# Designing a helical binder for Dnd system-associated protein 4

How can a small, highly charged protein cover a largely oily surface while satisfying the polar groups scattered across it? That is the problem posed by this mostly helical site on Dnd system-associated protein 4, from an Actinomycetes bacterium.

Target sequence: MKVDSKKTFLDFDKNSKDIYDLLGKKFAGIGKAPANVDLFVFAMAYGFHNGNKVDAIQKSGTGVRVEYIKPEHELLMSAIQFAETGSAESLLDQEQRFLIAERYAEGGIRLLKDAAEQPGDFLQDISGQMSILFKNLDFEN

The starting binder has 67 residues, forming two helices and a short tail.

Starting sequence: DIAKKLKKEFDKEIKKDNDELKKLLKKFFDDDDDDDDDDEKDEELFFKIMLLIIKLVALKEYPKKIK

Every structure and effect on binding described here comes from computation, not experiment. Each design edits the incumbent, the best binder so far, and is compared with it.

## The start of helix 2

Binder Asp39 has no steady contact with the target. What is the expected effect of D39K on binding?

Result: Essentially none is expected. Lys39 reaches target Ile30, apparently to little benefit, and the starting binder remains the incumbent.

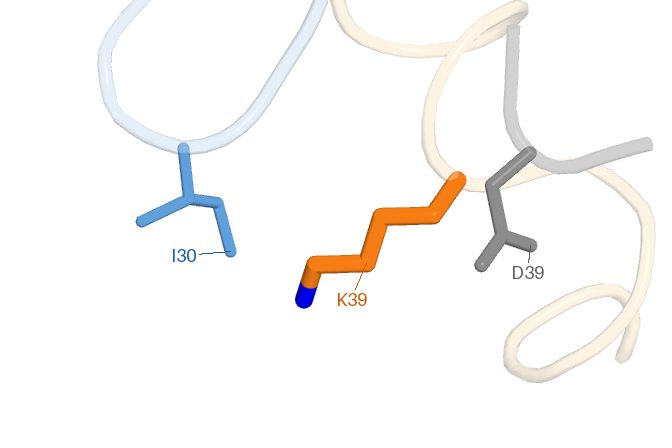
D39K beside target Ile30, with the old side chain gray, the new one orange and target residues blue. These views use one predicted model apiece and draw its polar contacts as dashes; only those that persist from model to model count as bonds in the text.

Binder Glu43 rests against target Gly31. How does binding shift, if at all, when E43S accompanies D39K?

Result: Predicted binding shifts upward, and both edits enter the incumbent. Lys39 again touches Ile30, while Ser43 hydrogen-bonds to the backbone of target Ala28. Since D39K alone is neutral, the serine probably makes the difference, its short hydroxyl side chain suiting a close approach to backbone.

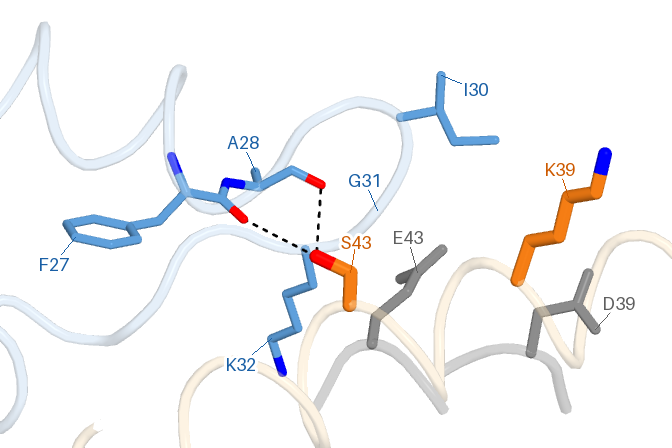
E43S and D39K with target Phe27, Ala28, Ile30, Gly31 and Lys32.

## Along helix 2 to the tail

Binder Met50 lies against target Phe27, Ile126, Ser127 and Met130, and binder Lys60 against target Leu137. True or false: M50N with K60L would favor binding?

Result: False; predicted binding is about the same, and neither edit is kept. Asn50 retains only Met130, while Leu60 touches Leu137 and adds target Phe139. Binder Phe46 picks up Phe27, so gains may offset losses.

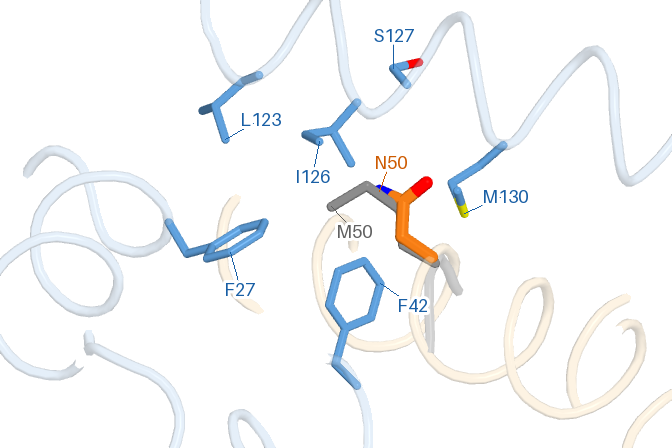
M50N among target Phe27, Ile126, Ser127 and Met130.

Near the end of helix 2, binder Tyr62 packs against target Phe48, Ala79 and Phe82. How does Y62T affect recognition of the target?

Result: Predicted recognition suffers. Thr62 keeps Phe48 and Ala79 and adds target Ala83, but loses Phe82. Threonine is probably too short to span this nonpolar patch.

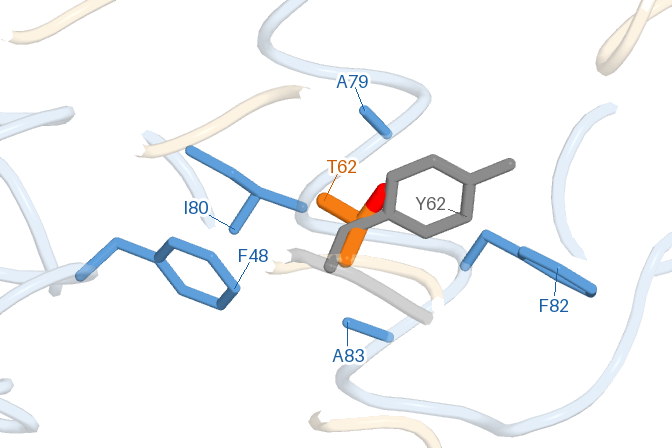
Y62T with target Phe48, Ala79, Phe82 and Ala83.

Binder Lys55 leans on target Leu76, and Tyr62 is back on its nonpolar patch. True or false: with K55R and Y62F, the binder no longer binds as well as the incumbent?

Result: True, it is predicted to bind far less well. Arg55 keeps Leu76 and hydrogen-bonds to the backbone of target Glu72, but Phe62 holds only Phe82. Binder Val57 loses its packing on target His49, and binder Glu61 its hydrogen bond there. This end of the helix seems to shift, though neither edit can be blamed individually.

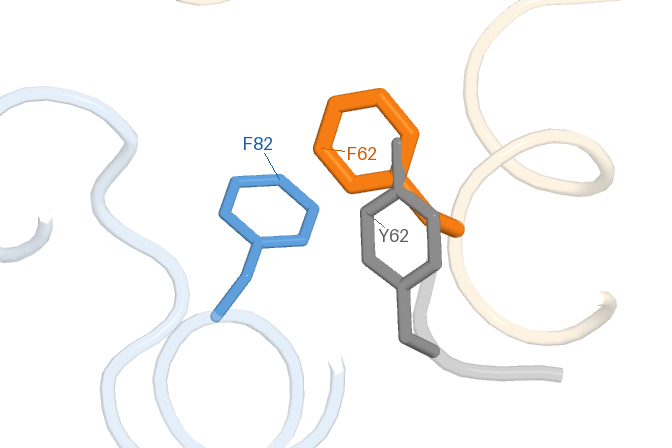
Y62F beside target Phe82, with the old binder laid onto the new pose.

Y62M replaces the ring that touches target Phe48, Ala79 and Phe82 with a flexible chain. How does this design bind compared with the incumbent?

Result: It is modelled to bind about as well, so Tyr62 stays. Met62 gives up Phe48 but touches Ala79, Phe82 and Ala83. Reaching both Ala79 and Phe82 may matter more than having a ring.

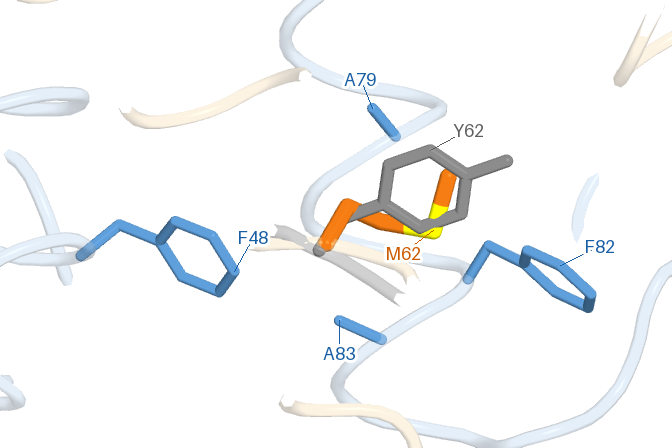
Y62M with target Phe48, Ala79, Phe82 and Ala83.

M50A cuts back the binder methionine that contacts target Phe27, Ile126, Ser127 and Met130. What effect should that have?

Result: Little effect on binding is expected, and the edit is set aside. Ala50 touches only Met130, but binder Phe46 gains Phe27 and Ile126. As with Asn50, this neighboring ring seems to cover for the missing methionine.

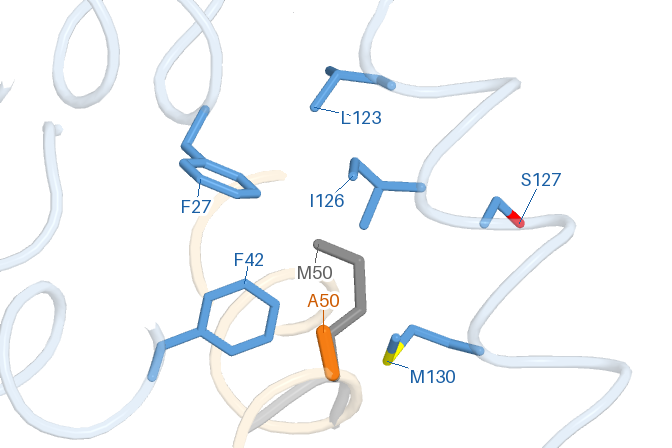
M50A among target Phe27, Ile126, Ser127 and Met130.

In helix 1, binder Glu13 touches target Leu75. In the tail, Lys67 forms a salt bridge with target Glu84 and a backbone hydrogen bond with Ala83, but lies near the like charge of target Lys53. Which way does binding move with E13Q and K67P?

Result: Predicted binding hardly moves, and the incumbent stands. Gln13 keeps Leu75. Pro67 trades the lysine's interactions for contact with target Gly86, and binder Ile66 leaves Ala83.

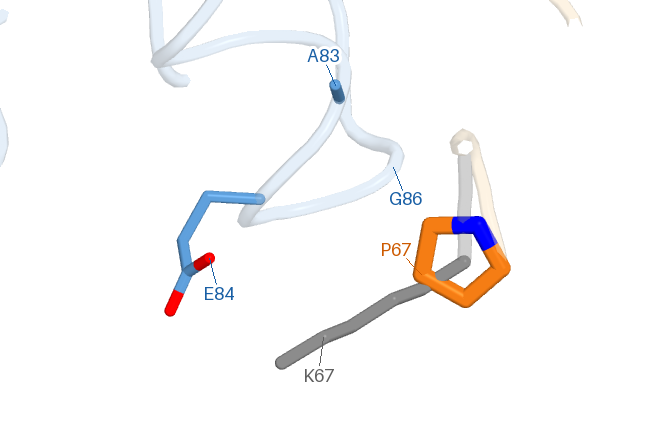
K67P, made alongside E13Q, with target Ala83, Glu84 and Gly86.

True or false: K67P alone, replacing the lysine that engages target Ala83 and Glu84, would favor binding?

Result: False; binding is predicted to be unaffected, so Lys67 stays. Proline again meets Gly86, and Ile66 again leaves Ala83. A salt bridge at a chain end may be worth little, or relief from target Lys53 may balance its loss.

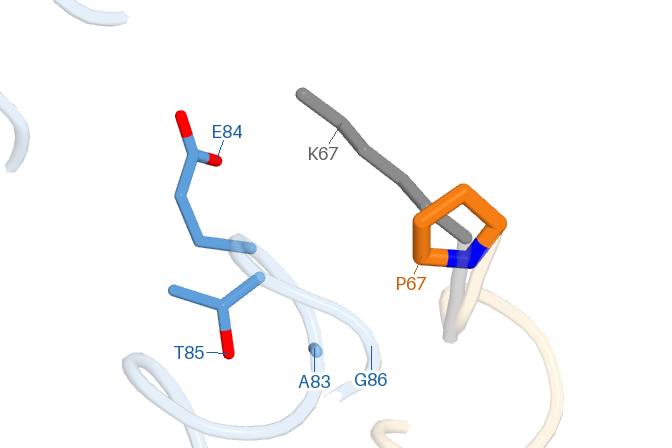
K67P with target Ala83, Glu84, Thr85 and Gly86.

## The core and the end of helix 2

Binder Ile54 sits among target Phe42, Ala45, Tyr46, His49 and Met130, while neighboring Lys55 touches target Leu76. What do I54R and K55P do to recognition?

Result: Predicted recognition suffers badly, and the binder cannot be placed reliably on the target. Arginine brings charge to a largely hydrophobic pocket, and proline interrupts a helix's backbone hydrogen bonding. Either could be responsible.

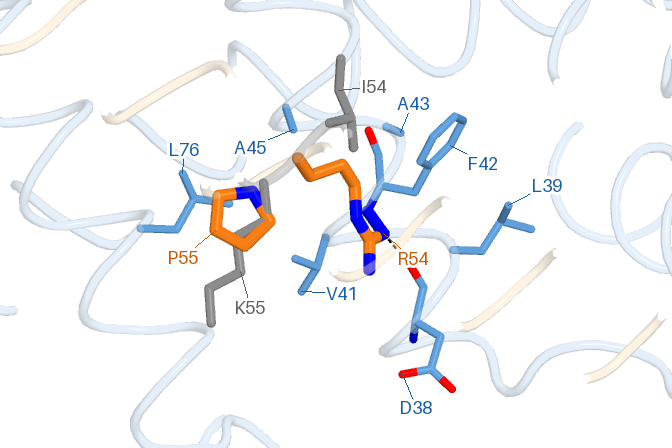
I54R and K55P with target residues including Val41, Phe42, Ala45 and Leu76.

Binder Lys65 packs on target Phe48 and hydrogen-bonds to the backbone of Phe48 and His49, while Glu13 touches target Leu75. True or false: with E13Q and K65A, the binder falls short of the incumbent?

Result: True, it is predicted to bind less well. Gln13 keeps Leu75 and Ala65 keeps Phe48, but the lysine's hydrogen bonds vanish, and the tail loosens from target Ala83. E13Q was tolerated alongside K67P, so K65A is the likelier cause.

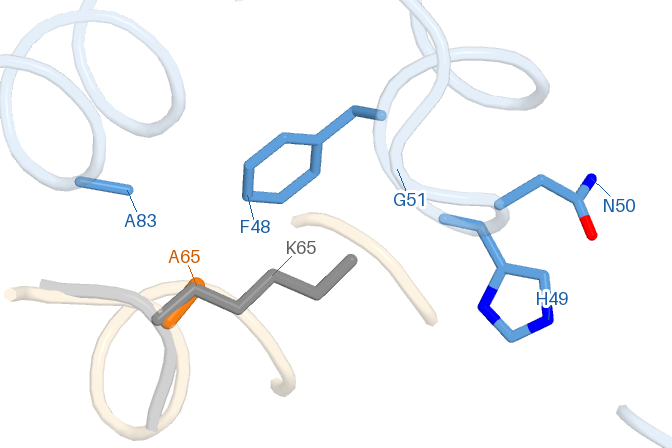
K65A, made alongside E13Q, with target Phe48, His49, Asn50, Gly51 and Ala83.

Y62R puts a long, charged side chain where the binder's tyrosine meets target Phe48, Ala79 and Phe82. How does this design compare?

Result: It is modelled to bind more weakly. Arg62 keeps only Ala79, and binder Lys67 loses its backbone bond to target Ala83. Length alone seems insufficient on a patch that offers little to a charged tip.

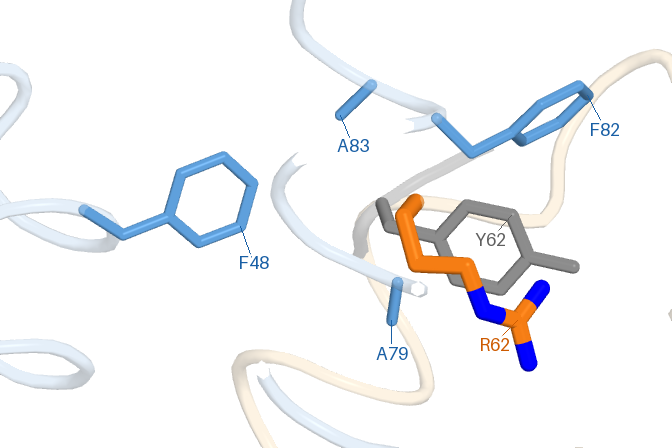
Y62R with target Phe48, Ala79, Phe82 and Ala83.

Binder Glu61 both packs against and hydrogen-bonds to target His49. What should we expect from E61L?

Result: It is expected to diminish binding. Leu61 finds no steady contact, and binder Lys67 stops packing on target Glu84. Leucine cannot accept a hydrogen bond, so the histidine probably calls for a polar partner here.

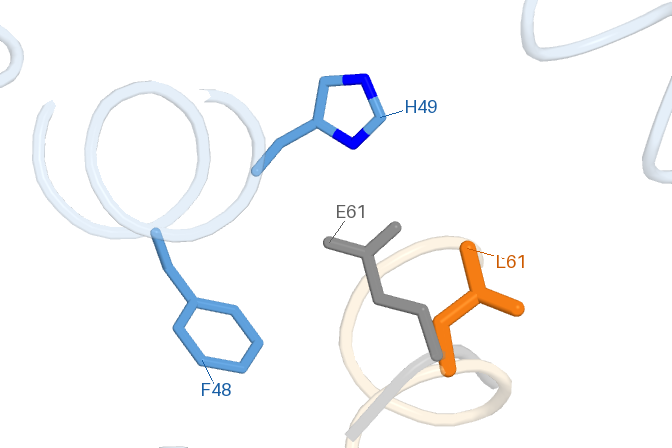
E61L beside target Phe48 and His49.

## Helix 1 and the start of helix 2

Binder Lys39 touches target Ile30. Does binding shift with K39L?

Result: No real shift is predicted, and Lys39 stays. Leucine touches the same Ile30. With aspartate, lysine and leucine faring alike in their comparisons, this position appears permissive.

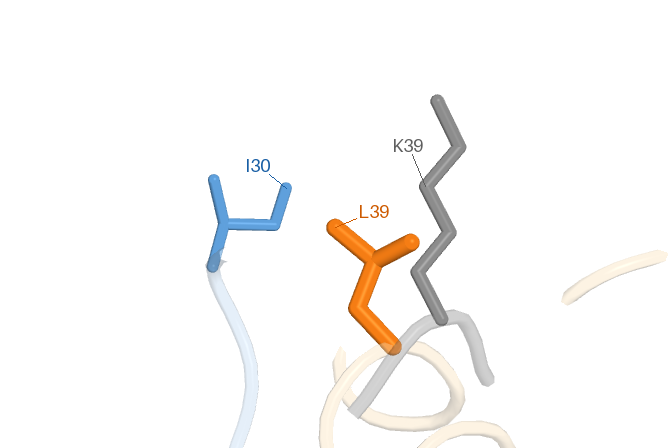
K39L beside target Ile30.

In helix 1, binder Phe10 packs against target Leu75 and Ala79. True or false: F10V would favor binding?

Result: True, predicted binding improves, and F10V joins the incumbent. Val10 keeps only Leu75, and binder Lys55 leaves target Leu76. However, binder Ile2, Ala3 and Leu51 gain contact with target Leu91, Phe82 and Asp38, respectively. The smaller side chain may let the helices settle more comfortably.

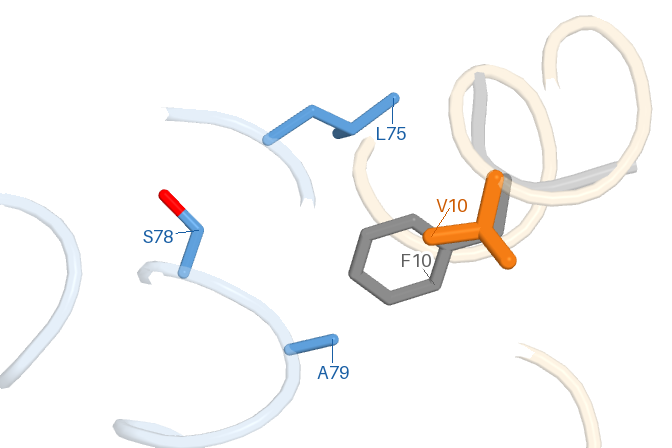
F10V with target Leu75, Ser78 and Ala79.

Binder Glu9 touches target Leu75, whereas Lys22 has no lasting contact. How do E9K and K22F affect recognition?

Result: Predicted recognition looks essentially the same, and neither edit is kept. Lys9 still touches Leu75, and Phe22 reaches target Phe134. The contacts do not explain why this added aromatic packing brings no net gain.

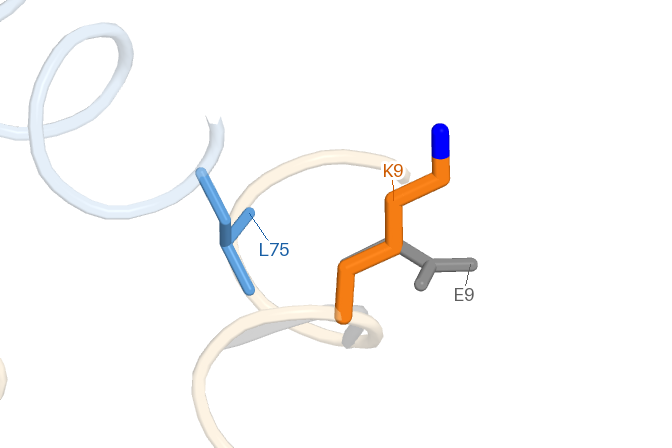
E9K, made alongside K22F, beside target Leu75.

Binder Glu40 rests on target Gly31. True or false: with E40A, the binder no longer matches the incumbent?

Result: False; it is predicted to bind about as well, and Glu40 stays. Ala40 only grazes target Ile30 and Gly31, suggesting that this contact contributes little.

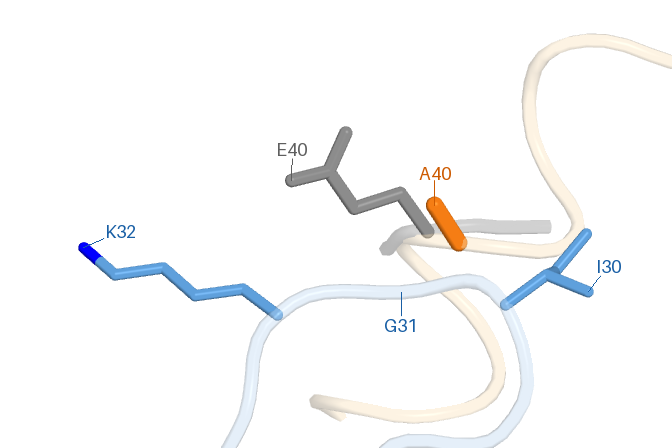
E40A with target Ile30, Gly31 and Lys32.

## The whole interface

The best design carries F10V, D39K and E43S. Its interface is modelled with confidence, and it is predicted to bind better than the starting binder.

Final sequence: DIAKKLKKEVDKEIKKDNDELKKLLKKFFDDDDDDDDDKEKDSELFFKIMLLIIKLVALKEYPKKIK

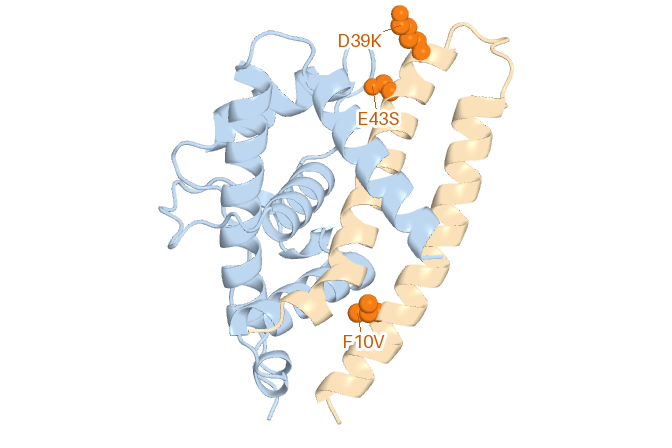
The final complex, with the target pale blue, the binder pale orange and side chains that differ from the start as orange spheres.

The predictions favor a continuous hydrophobic face on helix 2. Binder Phe47, Leu51 and Ile54 surround target Phe42, while Ile53 and Val57 meet the target helix bearing Met130, Leu133 and Leu137. These roles rest on modelled contacts, since none of these positions is edited alone. Position 62 does best with a large, uncharged side chain that reaches both target Ala79 and Phe82, as tyrosine and methionine do. In helix 1, valine is preferred to phenylalanine at position 10.

Around that face, the predictions favor well-placed polar groups: binder Ser43 against the backbone of target Phe27 and Ala28, Glu61 against His49, and probably Lys65 against the backbone of Phe48 and His49. Binder positions 39, 40, 50 and 67 tolerate the substitutions tried.

They argue against threonine or arginine at 62, leucine at 61, and the pairings I54R with K55P and K55R with Y62F. Added contacts alone do not ensure better predicted binding.